Designing a small binder for a Paenibacillus CheW-like protein

A phenylalanine next to a proline in a loop is the landmark of this site, which extends onto neighbouring strands. The target is a CheW-like domain-containing protein from Paenibacillus, and the binder is a 69-residue miniprotein that meets it with two helices.

Target sequence: MSDFIIFNVANKSFAVHFSEIDEIQAAVEGTPLPFAEPWHGGVANIRGGLYTIINLRKKFNLFGQAPDSYQKIILLRQAKVALLVDDIENTASIEEADIEPVPDSSEKDIFHQAFRLDNRVIPILHVKLFLASTKTI

Starting binder sequence: MKYGEKFDKLIFAYLIEHFKEQSKNFIDRFQYLLDNGGSPEELRKLLKEYQEFVKEFEEVIERQLKKGQ

Predicted structure:
Amino acid sequence: MSDFIIFNVANKSFAVHFSEIDEIQAAVEGTPLPFAEPWHGGVANIRGGLYTIINLRKKFNLFGQAPDSYQKIILLRQAKVALLVDDIENTASIEEADIEPVPDSSEKDIFHQAFRLDNRVIPILHVKLFLASTKTI
Amino acid sequence: MKYGEKFDKLIFAYLIEHFKEQSKNFIDRFQYLLDNGGSPEELRKLLKEYQEFVKEFEEVIERQLKKGQ
């Protein structure tokens, strides 16, 4: 049994394991870093911890739809990184046998596994691999 | 300290490191052009880009300092 938070980025759903999450809160405005990567959402001091905000719309090249809800940040436990997402959809408890490998695609470097929920395929964001592929200074 | 009490030391330390890193990048790019026969136009374009970076960085610093007021 693995427990996931399901979040939305530009009308697509993604999952992250509960153990990777320190906290979820309303998005805060980051202090921008001029000439940083487009997906760099700035830095923020959150209760004495300095977090780098990653704009997942820009990181995943999902520019098609403007959000019509208040955005959220997911504070990661393994690093002082905050993921900017459009919304938190729900939680899910998934049997290990129902977690499937993602077919060979251009996104397999950060999405190795997925599960089905309500006739949707929901990719799992593997935080360690995501952080390794996303250089944040 | 008035400025320093609302002066977020963590954010400013990170801004300083970002400035240093970007400045090193610009210096390396200038050196590359000098070593590889960069044209005056290429050098002027790079200089303008650096000036834009410095201006944007100063605006960020100013905005951060005003938050402490």

All structures here are computed rather than measured, as is every verdict on whether a change helps, harms or leaves binding alone.

At the start, the binder's first helix lies across the target's loop, from T31 to A36, and its strand residues V43, N45 and L50. The second helix meets the target's T31, P34 and F35. Every change is made in the binder, and each design is built on and compared with the best design so far.

1. What comes of changing D to S at position 8, L to I at position 15 and F to P at position 57? Prediction: The design binds worse in the model and is set aside. No reliable pose emerges. Beforehand, D8, in a binder loop, hydrogen-bonds to the target's N45, and L15 rests on the target's T31. Either contact could suffer, and proline may distort the second helix.

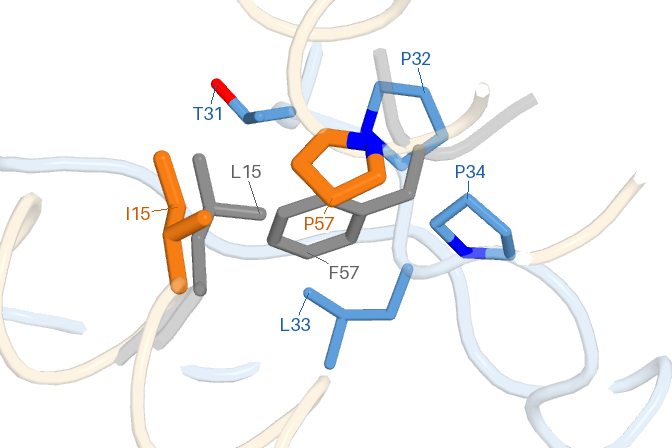
L to I at position 15 and F to P at position 57, overlaid on the earlier pose, with old side chains gray, new ones orange and target residues T31 to P34 blue. Dashes in these pictures mark polar contacts in a single prediction; the text follows the consensus of the predictions, so the two can differ.

2. What about H to Y at position 18 and F to Y at position 57? Prediction: The modelled interaction gets much stronger, and both changes carry forward. In the first helix, Y18 keeps histidine's contact with target L33 and its hydrogen bond to the backbone of target P34, but packs against P34 instead of A36. Aromatic rings sit well on proline, which may explain the gain, though neither change is tested alone. Position 57 still only grazes that proline. The pose shifts, and the binder's Q64 stops packing on target T31 while keeping its hydrogen bond.

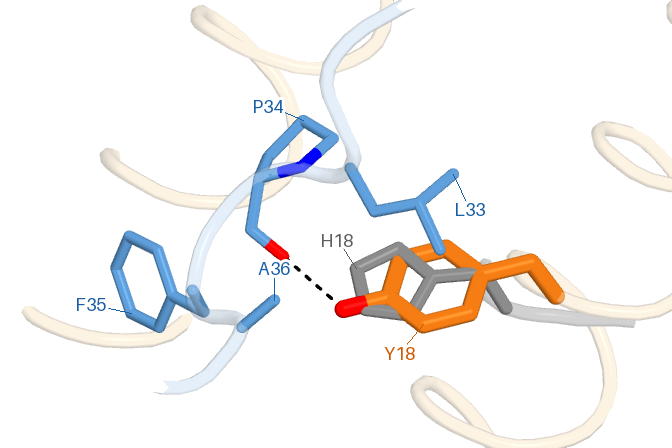
H to Y at position 18, beside target residues L33 to A36.

3. How does the binder fare with Y to V at position 14 and Q to L at position 64? Prediction: It is a far poorer predicted binder, so neither change stays. The model cannot place it with confidence. Valine probably cannot cover the target's L33, V43 and L50 as Y14 does, and a leucine side chain cannot make Q64's hydrogen bond to target T31.

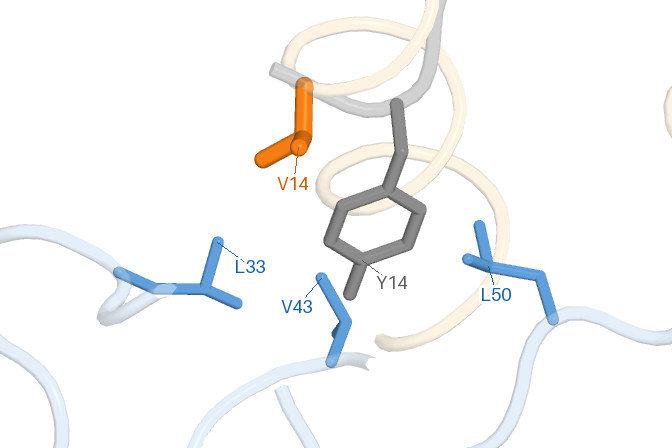
Y to V at position 14, with target L33, V43 and L50.

4. What follows from D to E at position 8, L to Q at position 15 and V to P at position 60? Prediction: The set is expected to be very damaging and is dropped. With no dependable pose, the reasons are guesses. Glutamate lengthens the side chain facing target N45, glutamine puts a polar group by target T31, and proline may bend the helix where V60 meets target P34.

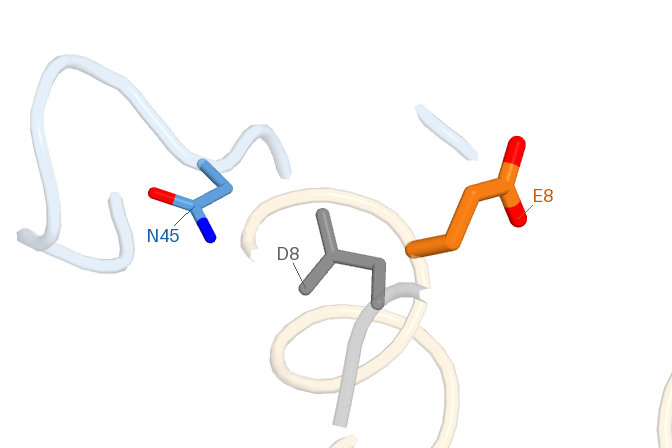
D to E at position 8, overlaid on the earlier pose near target N45.

5. And D to P at position 8 with Y to K at position 18? Prediction: This design is expected to be a much weaker binder and is discarded. Its placement is uncertain. Proline has no polar side chain to offer the target's N45, and lysine lacks the ring that Y18 lays against the target's L33 and P34. Either loss could contribute.

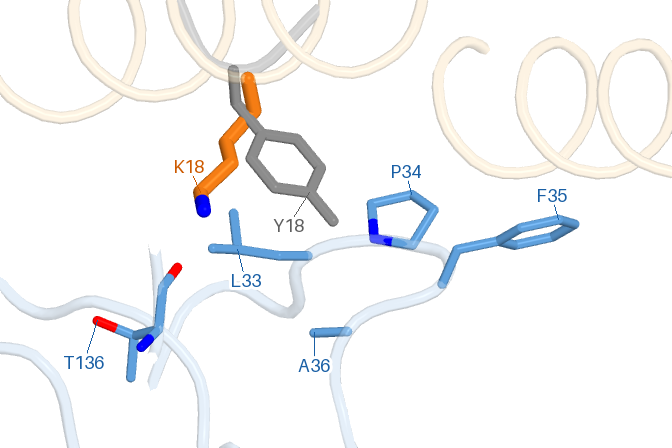
Y to K at position 18, overlaid on the earlier pose beside target L33 to A36 and T136.

6. What is the effect of L to S at position 10, Y to V at position 14 and Y to F at position 57? Prediction: The modelled interaction gets weaker, and the best design so far stands. S10 gains a hydrogen bond to target N45, which leucine only brushes, and F57 packs more fully on target P34. However, V14 loses the target's L33 while keeping V43 and L50. That lost hydrophobic cover may outweigh the gains.

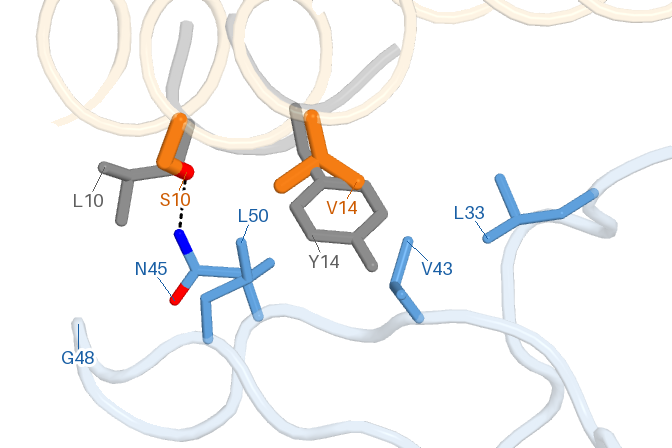
Y to V at position 14 and L to S at position 10, with target L33, V43, N45, G48 and L50.

7. How do D to Y at position 8, Y to V at position 14 and L to Q at position 15 work together? Prediction: The design is predicted to bind far worse and is not kept. Contacts with the target's N45, its hydrophobic patch around V43 and its T31 are all put at risk, but no trustworthy pose shows which gives way.

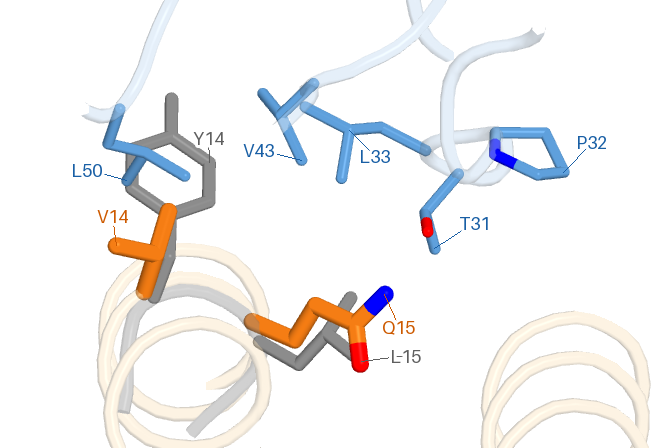
Y to V at position 14 and L to Q at position 15, overlaid on the earlier pose near target T31, L33, V43 and L50.

8. What happens with E to K at position 52 and F to L at position 53? Prediction: Computed binding falls sharply, and the pair is dropped. In the second helix, E52 lies against target F35, and F53 against target P34 and F35. The variant has no convincing pose. Losing an aromatic partner for those two rings is a plausible cause, but the charge reversal could also matter.

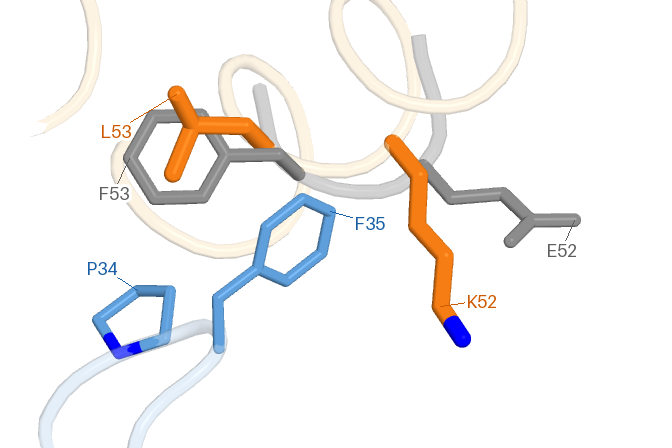
F to L at position 53 and E to K at position 52, beside target P34 and F35.

9. Where do Q to M at position 22, Y to F at position 50 and E to Q at position 56 lead? Prediction: This is a better predicted binder and becomes the best design so far. M22 now just reaches the target's P34 and F35, while Q56 packs on them as glutamate does, without the charge. Both may suit this nonpolar loop. Position 50 still makes no lasting target contact, and the binder's Y14 gains one with target I137. The credit cannot be divided among the three.

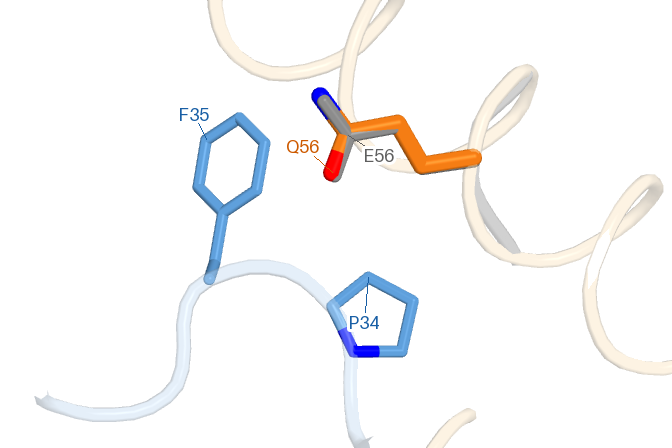
E to Q at position 56, with target P34 and F35.

10. What about K to P at position 9, Q to E at position 56 and Q to E at position 64? Prediction: A weaker binder is expected, so none is adopted. The contacts do not explain it: E56 still lies on target P34 and F35, E64 keeps the hydrogen bond to target T31 and adds packing, and position 9 stays off the target. Added negative charge or proline in the first helix might be responsible.

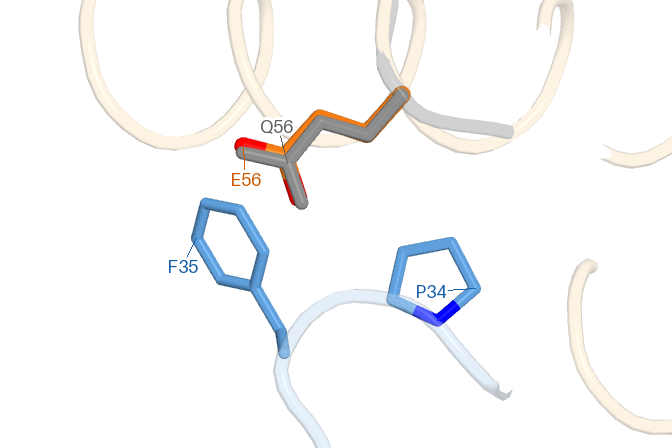
Q to E at position 56, with target P34 and F35.

11. What do L to V at position 15 and R to L at position 63 do? Prediction: The modelled interaction gets much weaker, and both are left behind. Where L15 packs against target T31, the shorter valine only skims T31 and L33. Position 63 loses a faint touch on target P32, and the binder's Y14 loses target I137. Reduced reach at position 15 may loosen the first helix's fit.

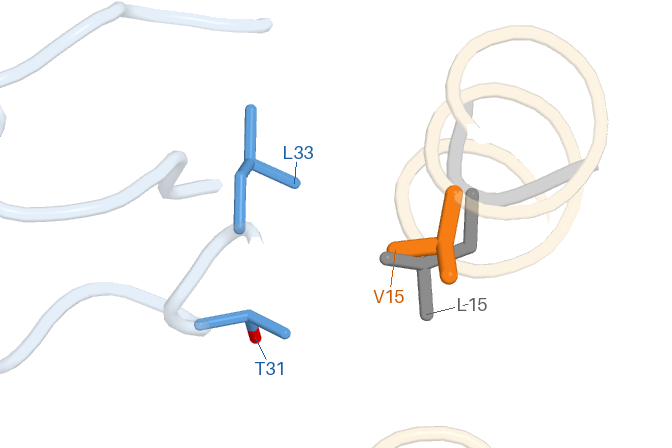
L to V at position 15, near target T31 and L33.

12. How does the design respond to D to F at position 8, E to Y at position 49 and V to I at position 60? Prediction: It is predicted to bind much worse and goes no further. F8 gives up aspartate's hydrogen bond and packing with target N45. Position 49 stays on target F35, while position 60 moves from target P34 to P32. The binder's F7 picks up target A44, N45 and L50, but its I11 loses the first two, and its L15 loses target T31. The new packing apparently does not make up for the old.

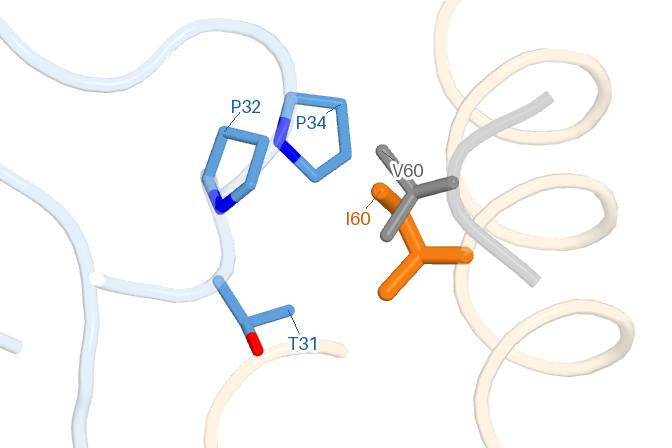
V to I at position 60, beside target T31, P32 and P34.

13. What results from D to N at position 28, Y to H at position 57 and R to K at position 63? Prediction: The changes are predicted to be tolerated, with binding about the same, and are not carried forward. Position 28 stays off the target, H57 grazes target P34 like tyrosine, and K63 loses a marginal contact with target P32. The binder's Q64 regains packing on target T31. The three changed positions seem peripheral to the interface.

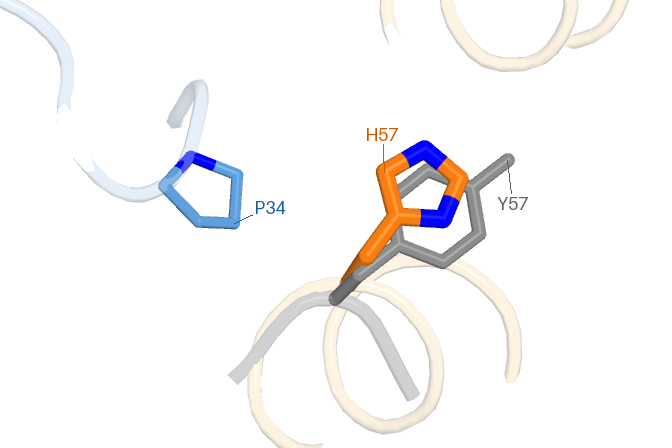
Y to H at position 57, next to target P34.

14. What of Y to W at position 14, L to E at position 15 and F to K at position 26? Prediction: The result is a much poorer predicted binder and is set aside. Its pose is unresolved. Charged residues replace the nonpolar ones that rest on the target's T31 and F35, which is probably costly. Tryptophan may also crowd the space Y14 fills among target L33, V43, L50 and I137.

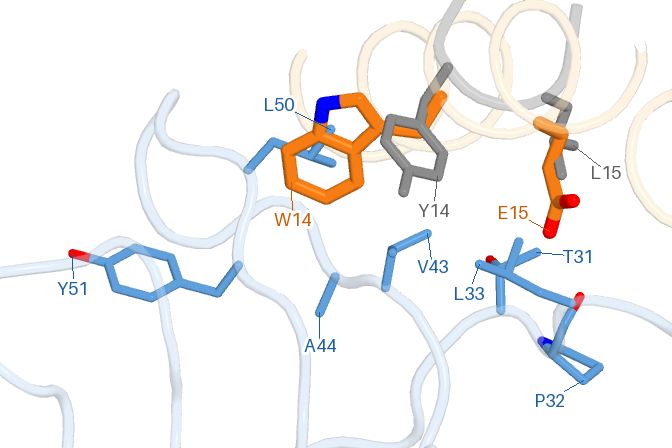
Y to W at position 14 and L to E at position 15, overlaid on the earlier pose near target T31, L33, V43 and L50.

15. How do I to T at position 11, Y to F at position 14 and F to I at position 53 turn out? Prediction: Together they are expected to be highly damaging, and none stays. The model finds no secure placement. I11 normally touches the target's T31, V43, A44, N45 and L50, a niche that smaller, more polar threonine may fill poorly. The design also loses a hydroxyl at position 14 and the ring facing target P34 and F35.

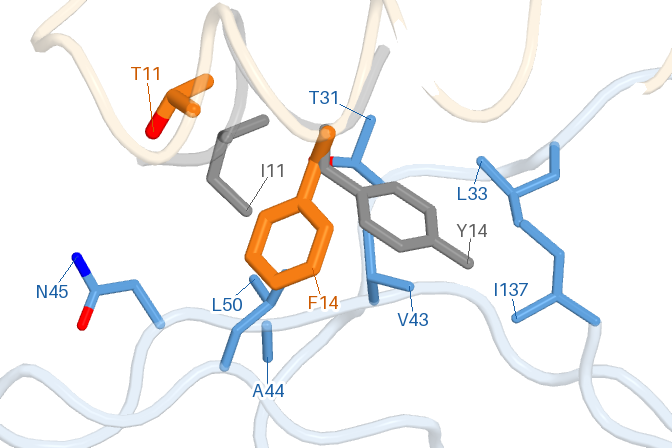
I to T at position 11 and Y to F at position 14, overlaid on the earlier pose near target T31, L33, V43, N45 and L50.

16. What comes of Y to H at position 14, Q to K at position 51 and E to L at position 52? Prediction: The design is predicted to bind better and becomes the best design so far. H14 keeps the target's L33, V43 and L50 but loses I137. L52 takes over glutamate's contact with target F35, plausibly as a better match for a nonpolar ring. Position 51 remains off the target, and the binder's L10 gains packing on target G49. No single change can be credited.

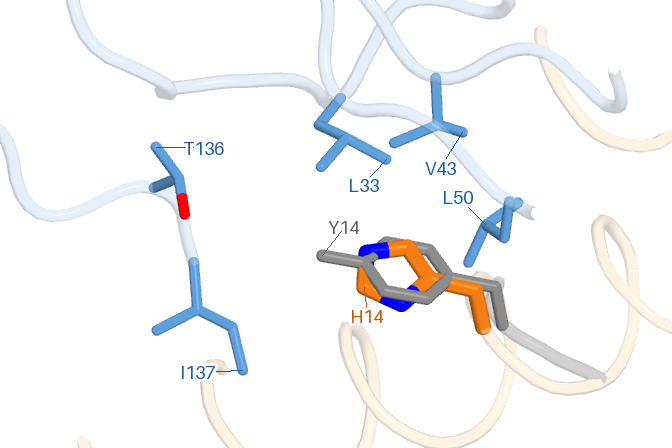
Y to H at position 14, among target L33, V43, L50, T136 and I137.

17. What happens with Y to W at position 18, V to H at position 60 and R to Y at position 63? Prediction: A far weaker binder is expected, and the changes are dropped. W18 keeps target L33 and the backbone hydrogen bond, but trades packing on target P34 for A36 and I137. H60 adds packing and a backbone hydrogen bond at target P32, and Y63 makes no lasting contact. The binder's M22 settles on target F35, while its I11, L15 and Q56 lose target N45, T31 and P34, respectively. The bulkier side chains may gain local contacts at the expense of the wider fit.

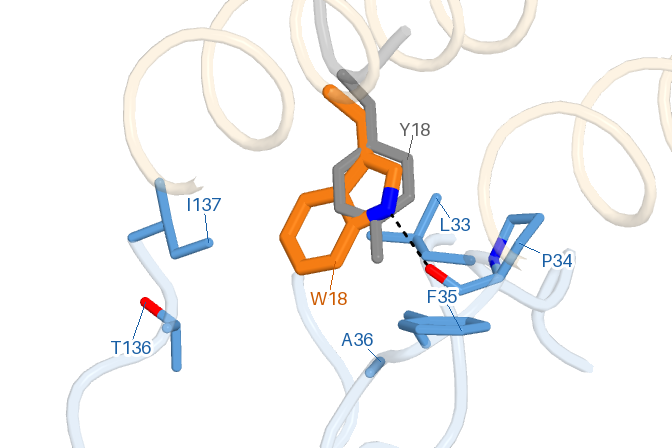
Y to W at position 18, with target L33 to A36, T136 and I137.

The best overall is design 16, which combines its own changes with those of designs 2 and 9. It is predicted to bind far better than the starting binder, and its interface is modelled with confidence.

Final binder sequence: MKYGEKFDKLIFAHLIEYFKEMSKNFIDRFQYLLDNGGSPEELRKLLKEFKLFVKQYEEVIERQLKKGQ

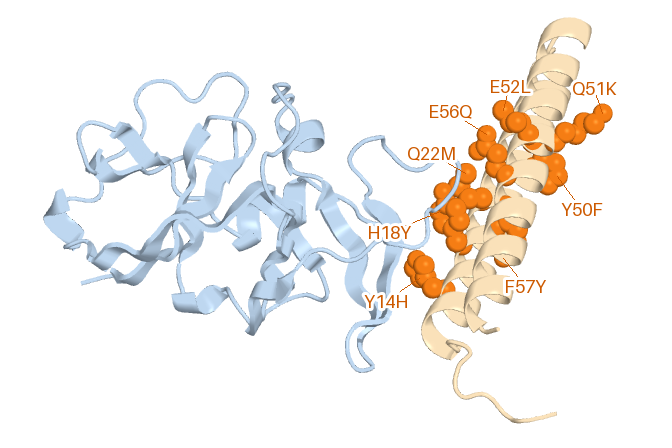
The final complex, with the target pale blue, the binder pale orange and side chains that differ from the start shown as orange spheres.

For this target, the predictions favor a largely uncharged cradle around its P34 and F35. The binder supplies Y18, which combines ring packing with a backbone hydrogen bond, along with aromatic F26 and F53 and compact V60. Neutral L52 and Q56 each replace glutamate in an improved design, although the binder's E49 remains beside target F35.

Toward the target's strands, the predictions favor hydrophobic L10 and I11 on the binder, and histidine or tyrosine at position 14 to span target L33, V43 and L50. Leucine at position 15 reaches target T31, while the binder's polar D8 and Q64 hydrogen-bond to target N45 and T31, respectively.

Because the changes come in groups, the warnings are tentative. The predictions favor avoiding proline in the helices, replacements for D8 or L15, valine at position 14, lysine or tryptophan at position 18, loss of the ring at position 26 or 53, and extra bulk at position 60.